The binder covered a surface of the PpiC domain of the Clostridium botulinum foldase PrsA where several loops border a patch of strand residues, mixing hydrophobic side chains with polar and acidic ones. All structures and effects on binding described here were computed, and none was measured.

The target sequence was: PNTMNVSHILVKTEDEAKKVKKRLDAKEDFAKVAKEVSQDGSKDKGGLLGDISYSDSNLDPTFLKAAIALKEGAISNPVHTQFGYHIIKINS

The starting antibody Fv was: VH: QVQLVQSGAEVKKPGASVKVSCKAFGYTFTDYVIHWVRQAPGQGLEWVGWIFHSGDNTRYAQKFQGRVTMTRDTSISTAYMELSRLRSDDTAVYYCARQEFLTMTGLDSWGQGTMVTVSS VL: DIQMTQSPSSVSASVGDRVTIACQASQYISSYLNWYQQRPGKAPQLLIYKASSLQSGVPSRFSGSGSGTDFTLTINSLQPEDFATYYCQQDYAVPWTFGGGTKLEIK

Binder residues are marked HC (heavy chain) or LC (light chain), and unmarked residues belong to the target. Numbering runs sequentially along each chain.

The first variant changed HC histidine 53, which lay against Asp40 and Gly41, to proline, and LC alanine 93, which grazed Gln82, to serine. A slight predicted gain made it the current lead. Neither new residue made much contact, so the benefit may have been indirect, perhaps through proline stiffening CDR-H2.

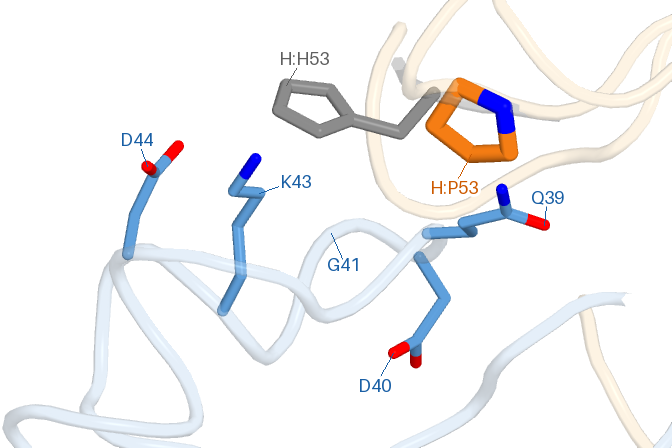
HC histidine 53 to proline near Gln39, Asp40 and Gly41, with the old side chain gray, the new one orange and target residues blue. Throughout, dashed lines are the polar contacts of just the one model drawn; a bond that most other predictions lack is treated as absent in the text.

The second variant combined HC tryptophan 50 to methionine, HC phenylalanine 52 to tyrosine, LC tyrosine 92 to glutamate and LC tryptophan 96 to isoleucine. The HC pair had covered Leu10, Gln82 and Phe83, while LC Tyr92 had brushed Gln82 and LC Trp96 had hydrogen-bonded to it. The predicted loss was large. HC Tyr52 bonded to the backbone of Gln82 and Phe83, but the other three made little or no contact. Removing both tryptophans probably left this loop poorly enclosed.

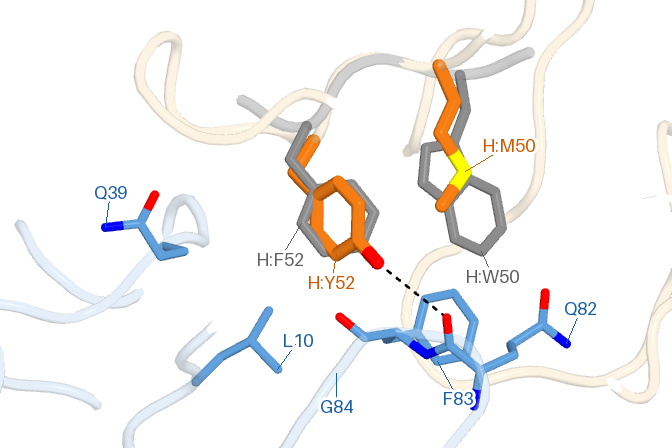
HC phenylalanine 52 to tyrosine and HC tryptophan 50 to methionine, near Leu10, Gln82 and Phe83.

Next came HC glutamine 99 to valine and HC phenylalanine 101 to arginine. Both had touched Phe83, and the phenylalanine also met His8, Leu10 and Asp40. The variant came out far behind in the prediction. Its placement on the target was too uncertain to assign contacts, although a charge beside Leu10 and Phe83 may have been costly.

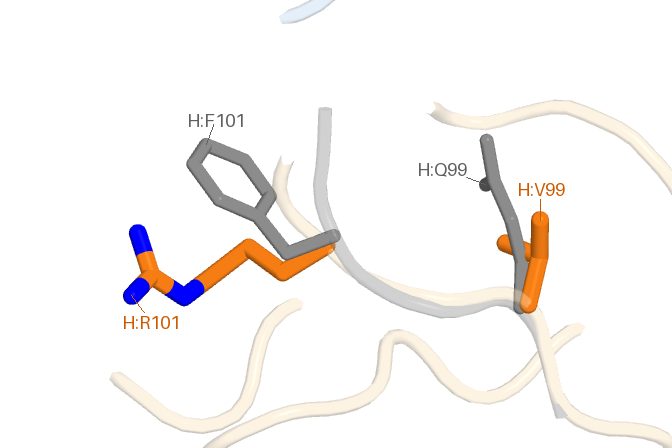
HC phenylalanine 101 to arginine and HC glutamine 99 to valine, with the old binder superposed on the new pose and no target residue near enough to draw.

The fourth variant changed HC phenylalanine 52, which rested on Leu10 and Phe83, to isoleucine, and HC methionine 104, which met Asp60 and the Asn58 backbone, also to isoleucine. It was predicted to strengthen binding and became the current lead. HC Ile52 contacted Asp40 and Phe83, while HC Ile104 kept the old contacts and added Phe83. Compact branched side chains may have fitted well around that ring, though neither could be credited alone.

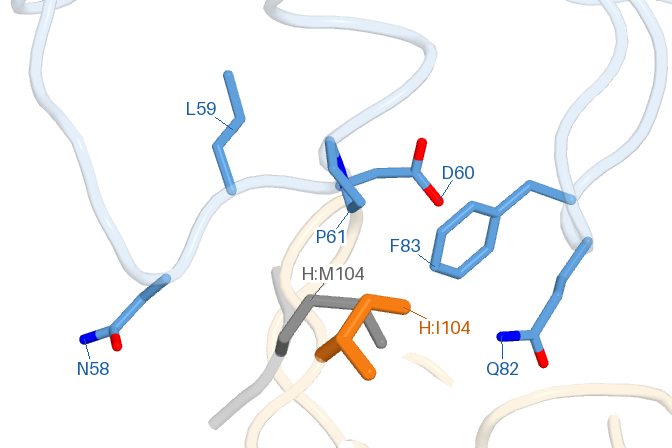
HC methionine 104 to isoleucine, near Asn58, Asp60 and Phe83.

HC asparagine 57 to phenylalanine was then paired with LC aspartate 91 to asparagine. The former had touched Lys12 and Gln39 and bonded to the Phe83 backbone, and the latter's backbone had bonded to Gln82. Predicted binding was essentially unchanged, and the current lead stood. HC Phe57 spread onto Phe83 and Gly84, possibly just offsetting the lost hydrogen bond, while LC Asn91 kept its bond.

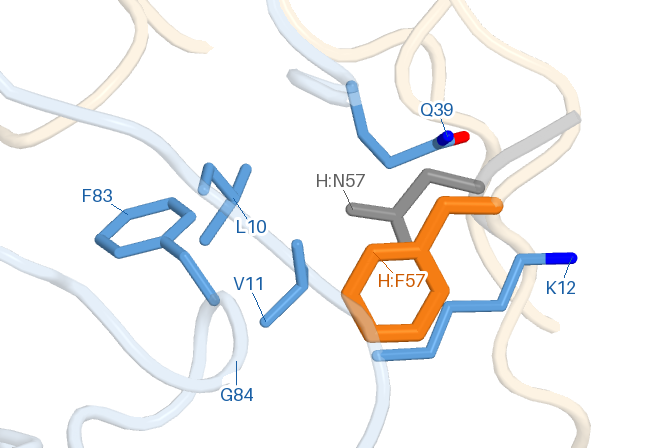
HC asparagine 57 to phenylalanine, near Lys12, Gln39, Phe83 and Gly84.

The sixth variant carried HC phenylalanine 101 to tyrosine and HC isoleucine 104 to methionine. The phenylalanine had spanned His8, Leu10, Asp40 and Phe83, and the isoleucine had leaned on Asp60 and Phe83. The result was a predicted loss. HC Tyr101 hydrogen-bonded to Asp40 but left Leu10, and HC Met104 left Phe83. These shifts did not establish which replacement was responsible.

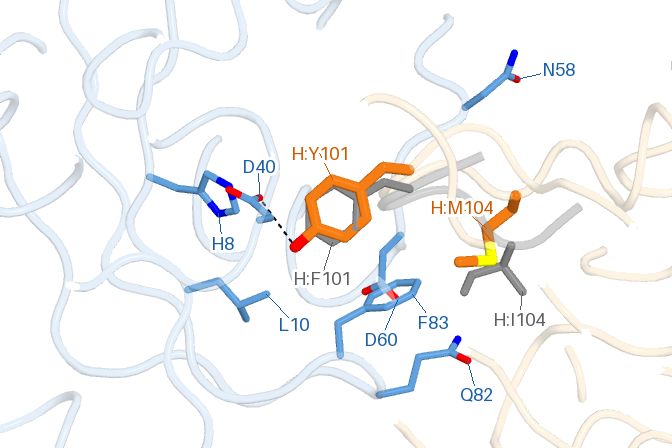
HC phenylalanine 101 to tyrosine and HC isoleucine 104 to methionine, near Leu10, Asp40, Asp60 and Phe83.

HC isoleucine 104 to methionine, beside Asp60 and Phe83, was also tried with HC leucine 107 to phenylalanine, at a position without lasting target contact. This variant came out level in the prediction and was not kept. HC Met104 traded Phe83 for Pro61, and HC Phe107 stayed off the target, suggesting that methionine itself was tolerable.

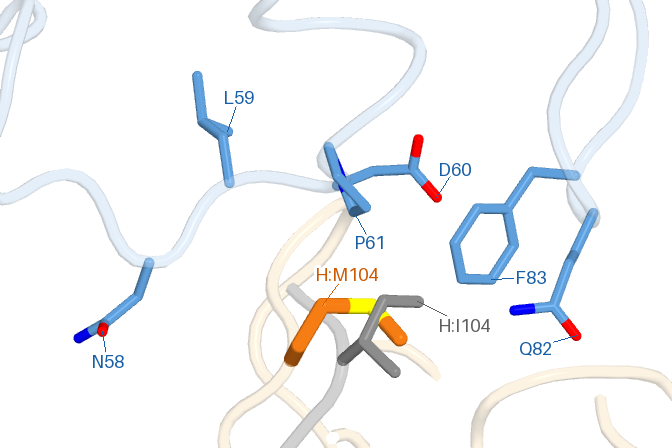
HC isoleucine 104 to methionine, near Asp60, Pro61 and Phe83.

In the eighth variant, HC glutamine 99 went to isoleucine and LC lysine 50 to asparagine. The glutamine had rested on Phe83, and the lysine had hydrogen-bonded to Ser57 and Asn58. Binding was predicted to weaken sharply. HC Ile99 lost steady contact and LC Asn50 scarcely reached Ser57, so both were probably too short for their roles.

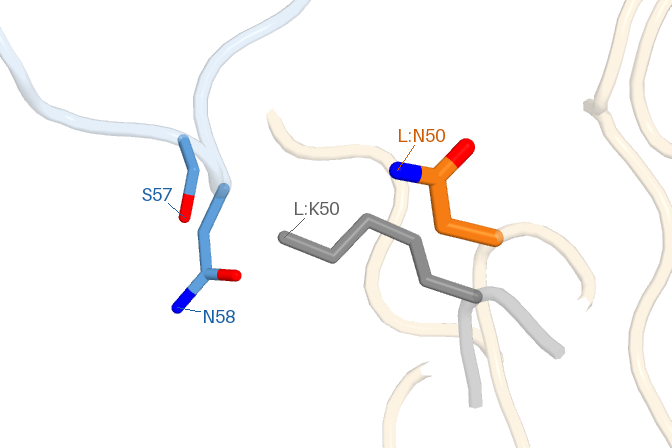
LC lysine 50 to asparagine, near Ser57 and Asn58.

Another variant changed HC tryptophan 50, which lay on Phe83, to tyrosine, and HC phenylalanine 101, which covered His8, Leu10, Asp40 and Phe83, to threonine. The prediction hardly moved, and the current lead was retained. HC Thr101 only skimmed the target, but HC Tyr50 bonded to the Gln82 backbone and HC Leu102 reached His8 and Leu49, which may have compensated.

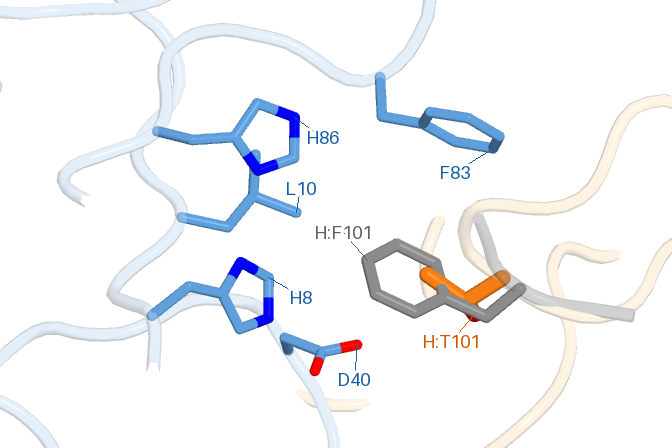
HC phenylalanine 101 to threonine, near His8, Leu10, Asp40 and Phe83.

The tenth variant took HC glycine 55, at the edge of Gln39, to glutamate, and HC isoleucine 104, against Asp60 and Phe83, to lysine. The prediction indicated a probable loss. HC Glu55 formed a salt bridge with Lys43, and HC Lys104 formed one with Asp60 while leaving Phe83. These ion pairs may not have repaid the cost of stripping water from the charges.

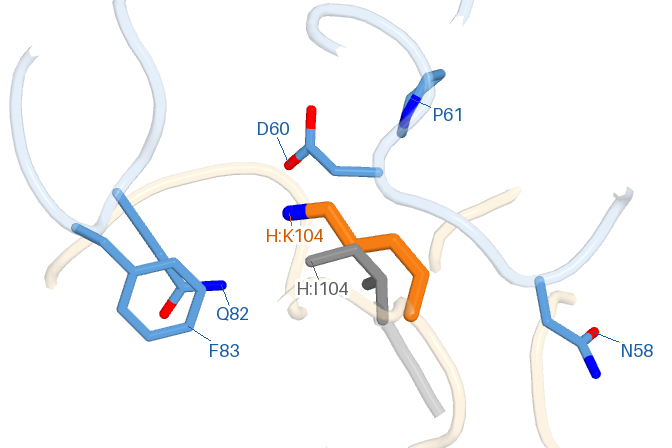
HC isoleucine 104 to lysine, near Asp60, Pro61 and Phe83.

The following variant combined HC serine 54 to glycine, HC asparagine 57 to phenylalanine, HC phenylalanine 101 to tyrosine and LC aspartate 91 to asparagine. The serine had contacted Asp40 and Gly41; the asparagine, Lys12, Gln39 and Phe83; the phenylalanine, His8, Leu10, Asp40 and Phe83; and the aspartate, Gln82. It came out slightly ahead in the prediction and became the current lead. HC Gly54 bonded backbone to backbone with Gly41, HC Phe57 reached Leu10, HC Tyr101 hydrogen-bonded to Asp40, and LC Asn91 still held Gln82. HC Phe57 may have helped by covering Leu10 as HC Tyr101 left it, but no contribution was isolated.

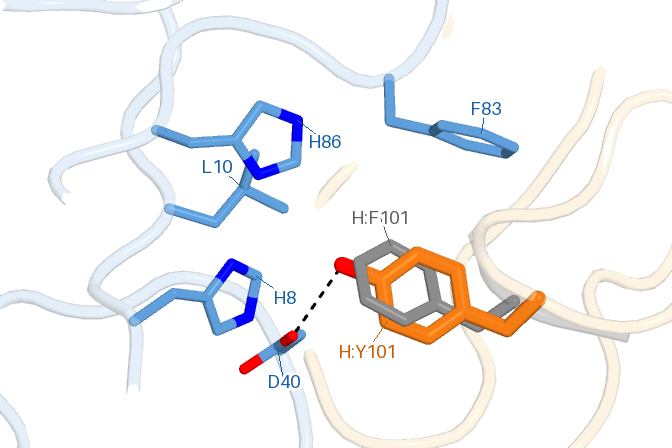
HC phenylalanine 101 to tyrosine, near Leu10, Asp40 and Phe83.

HC leucine 102 to tryptophan was tested with HC threonine 103 to phenylalanine. The leucine had touched Leu49 and shared a backbone bond with Asp60, and the threonine had met Asn58. A large predicted loss followed. HC Trp102 nevertheless added His8, Leu10, Asp40, Phe83 and His86, and HC Phe103 added Leu59. The added bulk may have displaced CDR-H2, since HC Phe57 lost Leu10 and Gln39 and HC Ile52 lost Asp40.

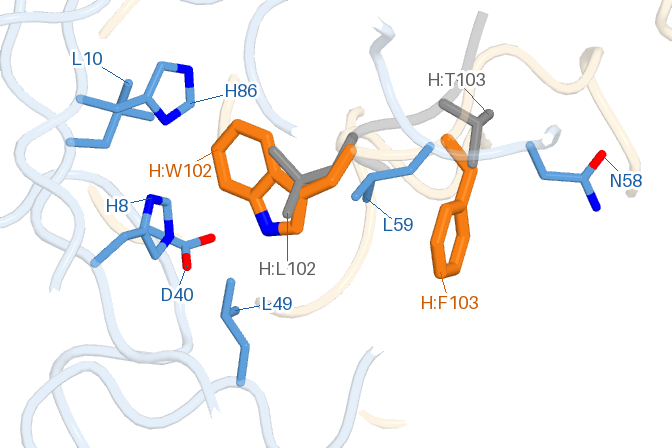
HC leucine 102 to tryptophan and HC threonine 103 to phenylalanine, near His8, Leu49, Asn58 and Leu59.

The thirteenth variant changed HC tyrosine 101, which bonded to Asp40 and lay on Phe83, to leucine, and HC isoleucine 104, now against Asp60 and Pro61, to threonine. It was predicted to weaken binding. HC Leu101 kept both neighbours without the hydrogen bond, and HC Thr104 gained a bond to Asn58 but gave up Asp60 and Pro61. Either sacrifice could have contributed.

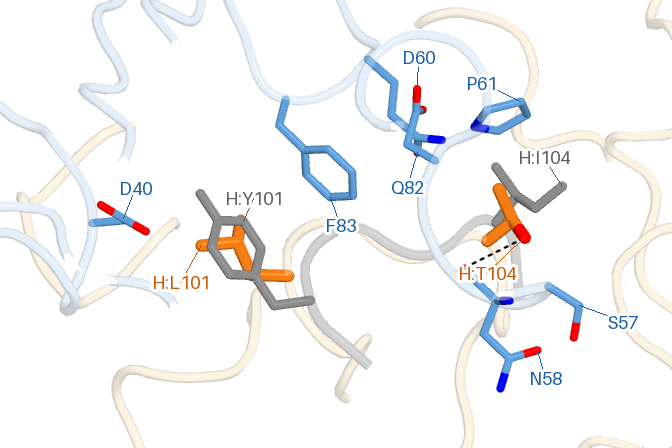
HC isoleucine 104 to threonine and HC tyrosine 101 to leucine, near Asp40, Asn58, Asp60 and Phe83.

HC tyrosine 101 to isoleucine and LC lysine 50 to asparagine altered residues that had hydrogen-bonded, respectively, to Asp40 and to Ser57 and Asn58. The pair came out behind in the prediction. HC Ile101 still touched Asp40 and Phe83, and LC Asn50 just brushed Ser57, but the hydrogen bonds were gone, which was the likely cause.

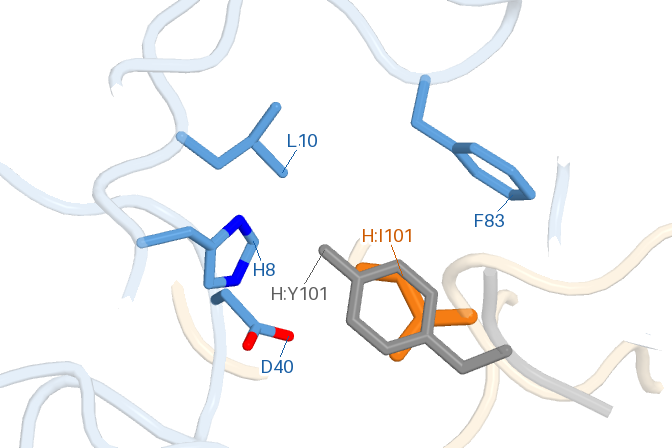
HC tyrosine 101 to isoleucine, near Asp40 and Phe83.

The fifteenth variant changed HC aspartate 56, which grazed Gln39, to asparagine, and HC tyrosine 101, on Asp40 and Phe83, to histidine. This gave a predicted loss. The HC Asn56 backbone bonded to Lys12, and HC His101 kept the Asp40 bond and the Phe83 contact. That bond was apparently not enough, perhaps because HC Phe57 also slipped off Leu10 and Gln39.

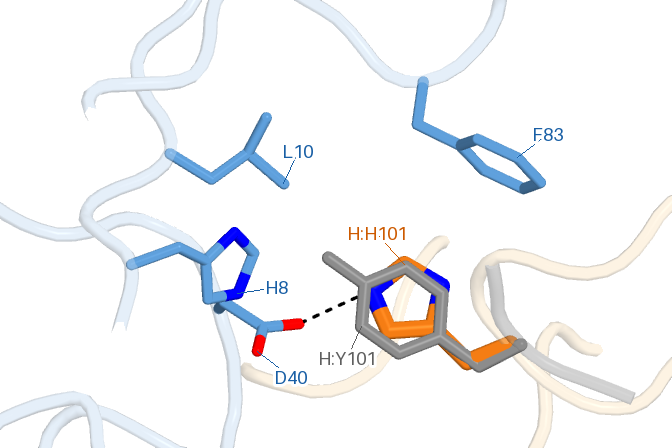
HC tyrosine 101 to histidine, near Leu10, Asp40 and Phe83.

The best design overall was the eleventh variant, which carried HC Ile52, Pro53, Gly54, Phe57, Tyr101 and Ile104, together with LC Asn91 and Ser93. It showed a large predicted gain over the start, and its interface was modelled with confidence.

Its sequence was: VH: QVQLVQSGAEVKKPGASVKVSCKAFGYTFTDYVIHWVRQAPGQGLEWVGWIIPGGDFTRYAQKFQGRVTMTRDTSISTAYMELSRLRSDDTAVYYCARQEYLTITGLDSWGQGTMVTVSS VL: DIQMTQSPSSVSASVGDRVTIACQASQYISSYLNWYQQRPGKAPQLLIYKASSLQSGVPSRFSGSGSGTDFTLTINSLQPEDFATYYCQQNYSVPWTFGGGTKLEIK

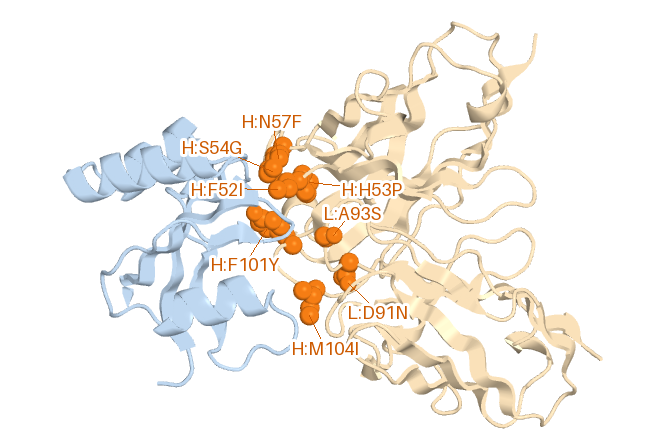
The final complex, with the target pale blue, the binder pale orange and side chains that differ from the start as orange spheres.

Taken together, the predictions favored a binder that enclosed Gln82 and Phe83 with aromatic residues at HC 50 and LC 96 and glutamine at HC 99. Along the stretch from Ser57 to Pro61, they favored a long hydrogen-bond donor, lysine, at LC 50, and medium-sized hydrophobic residues at HC 102 and 104, whose backbones paired with Asp60 and Asn58. Around Leu10 and Asp40, the preferred combination was isoleucine at HC 52, proline and glycine at HC 53 and 54, phenylalanine at HC 57 and tyrosine at HC 101, although the value of that last position depended on its neighbours.

Because replacements always came in groups, the warnings apply to combinations. The predictions went against removing both tryptophans beside Gln82, crowding HC 102 and 103 with large rings, and variants that shortened LC Lys50 or put a branched hydrophobic residue at HC 99. Added salt bridges or broader contact did not in themselves signal stronger predicted binding.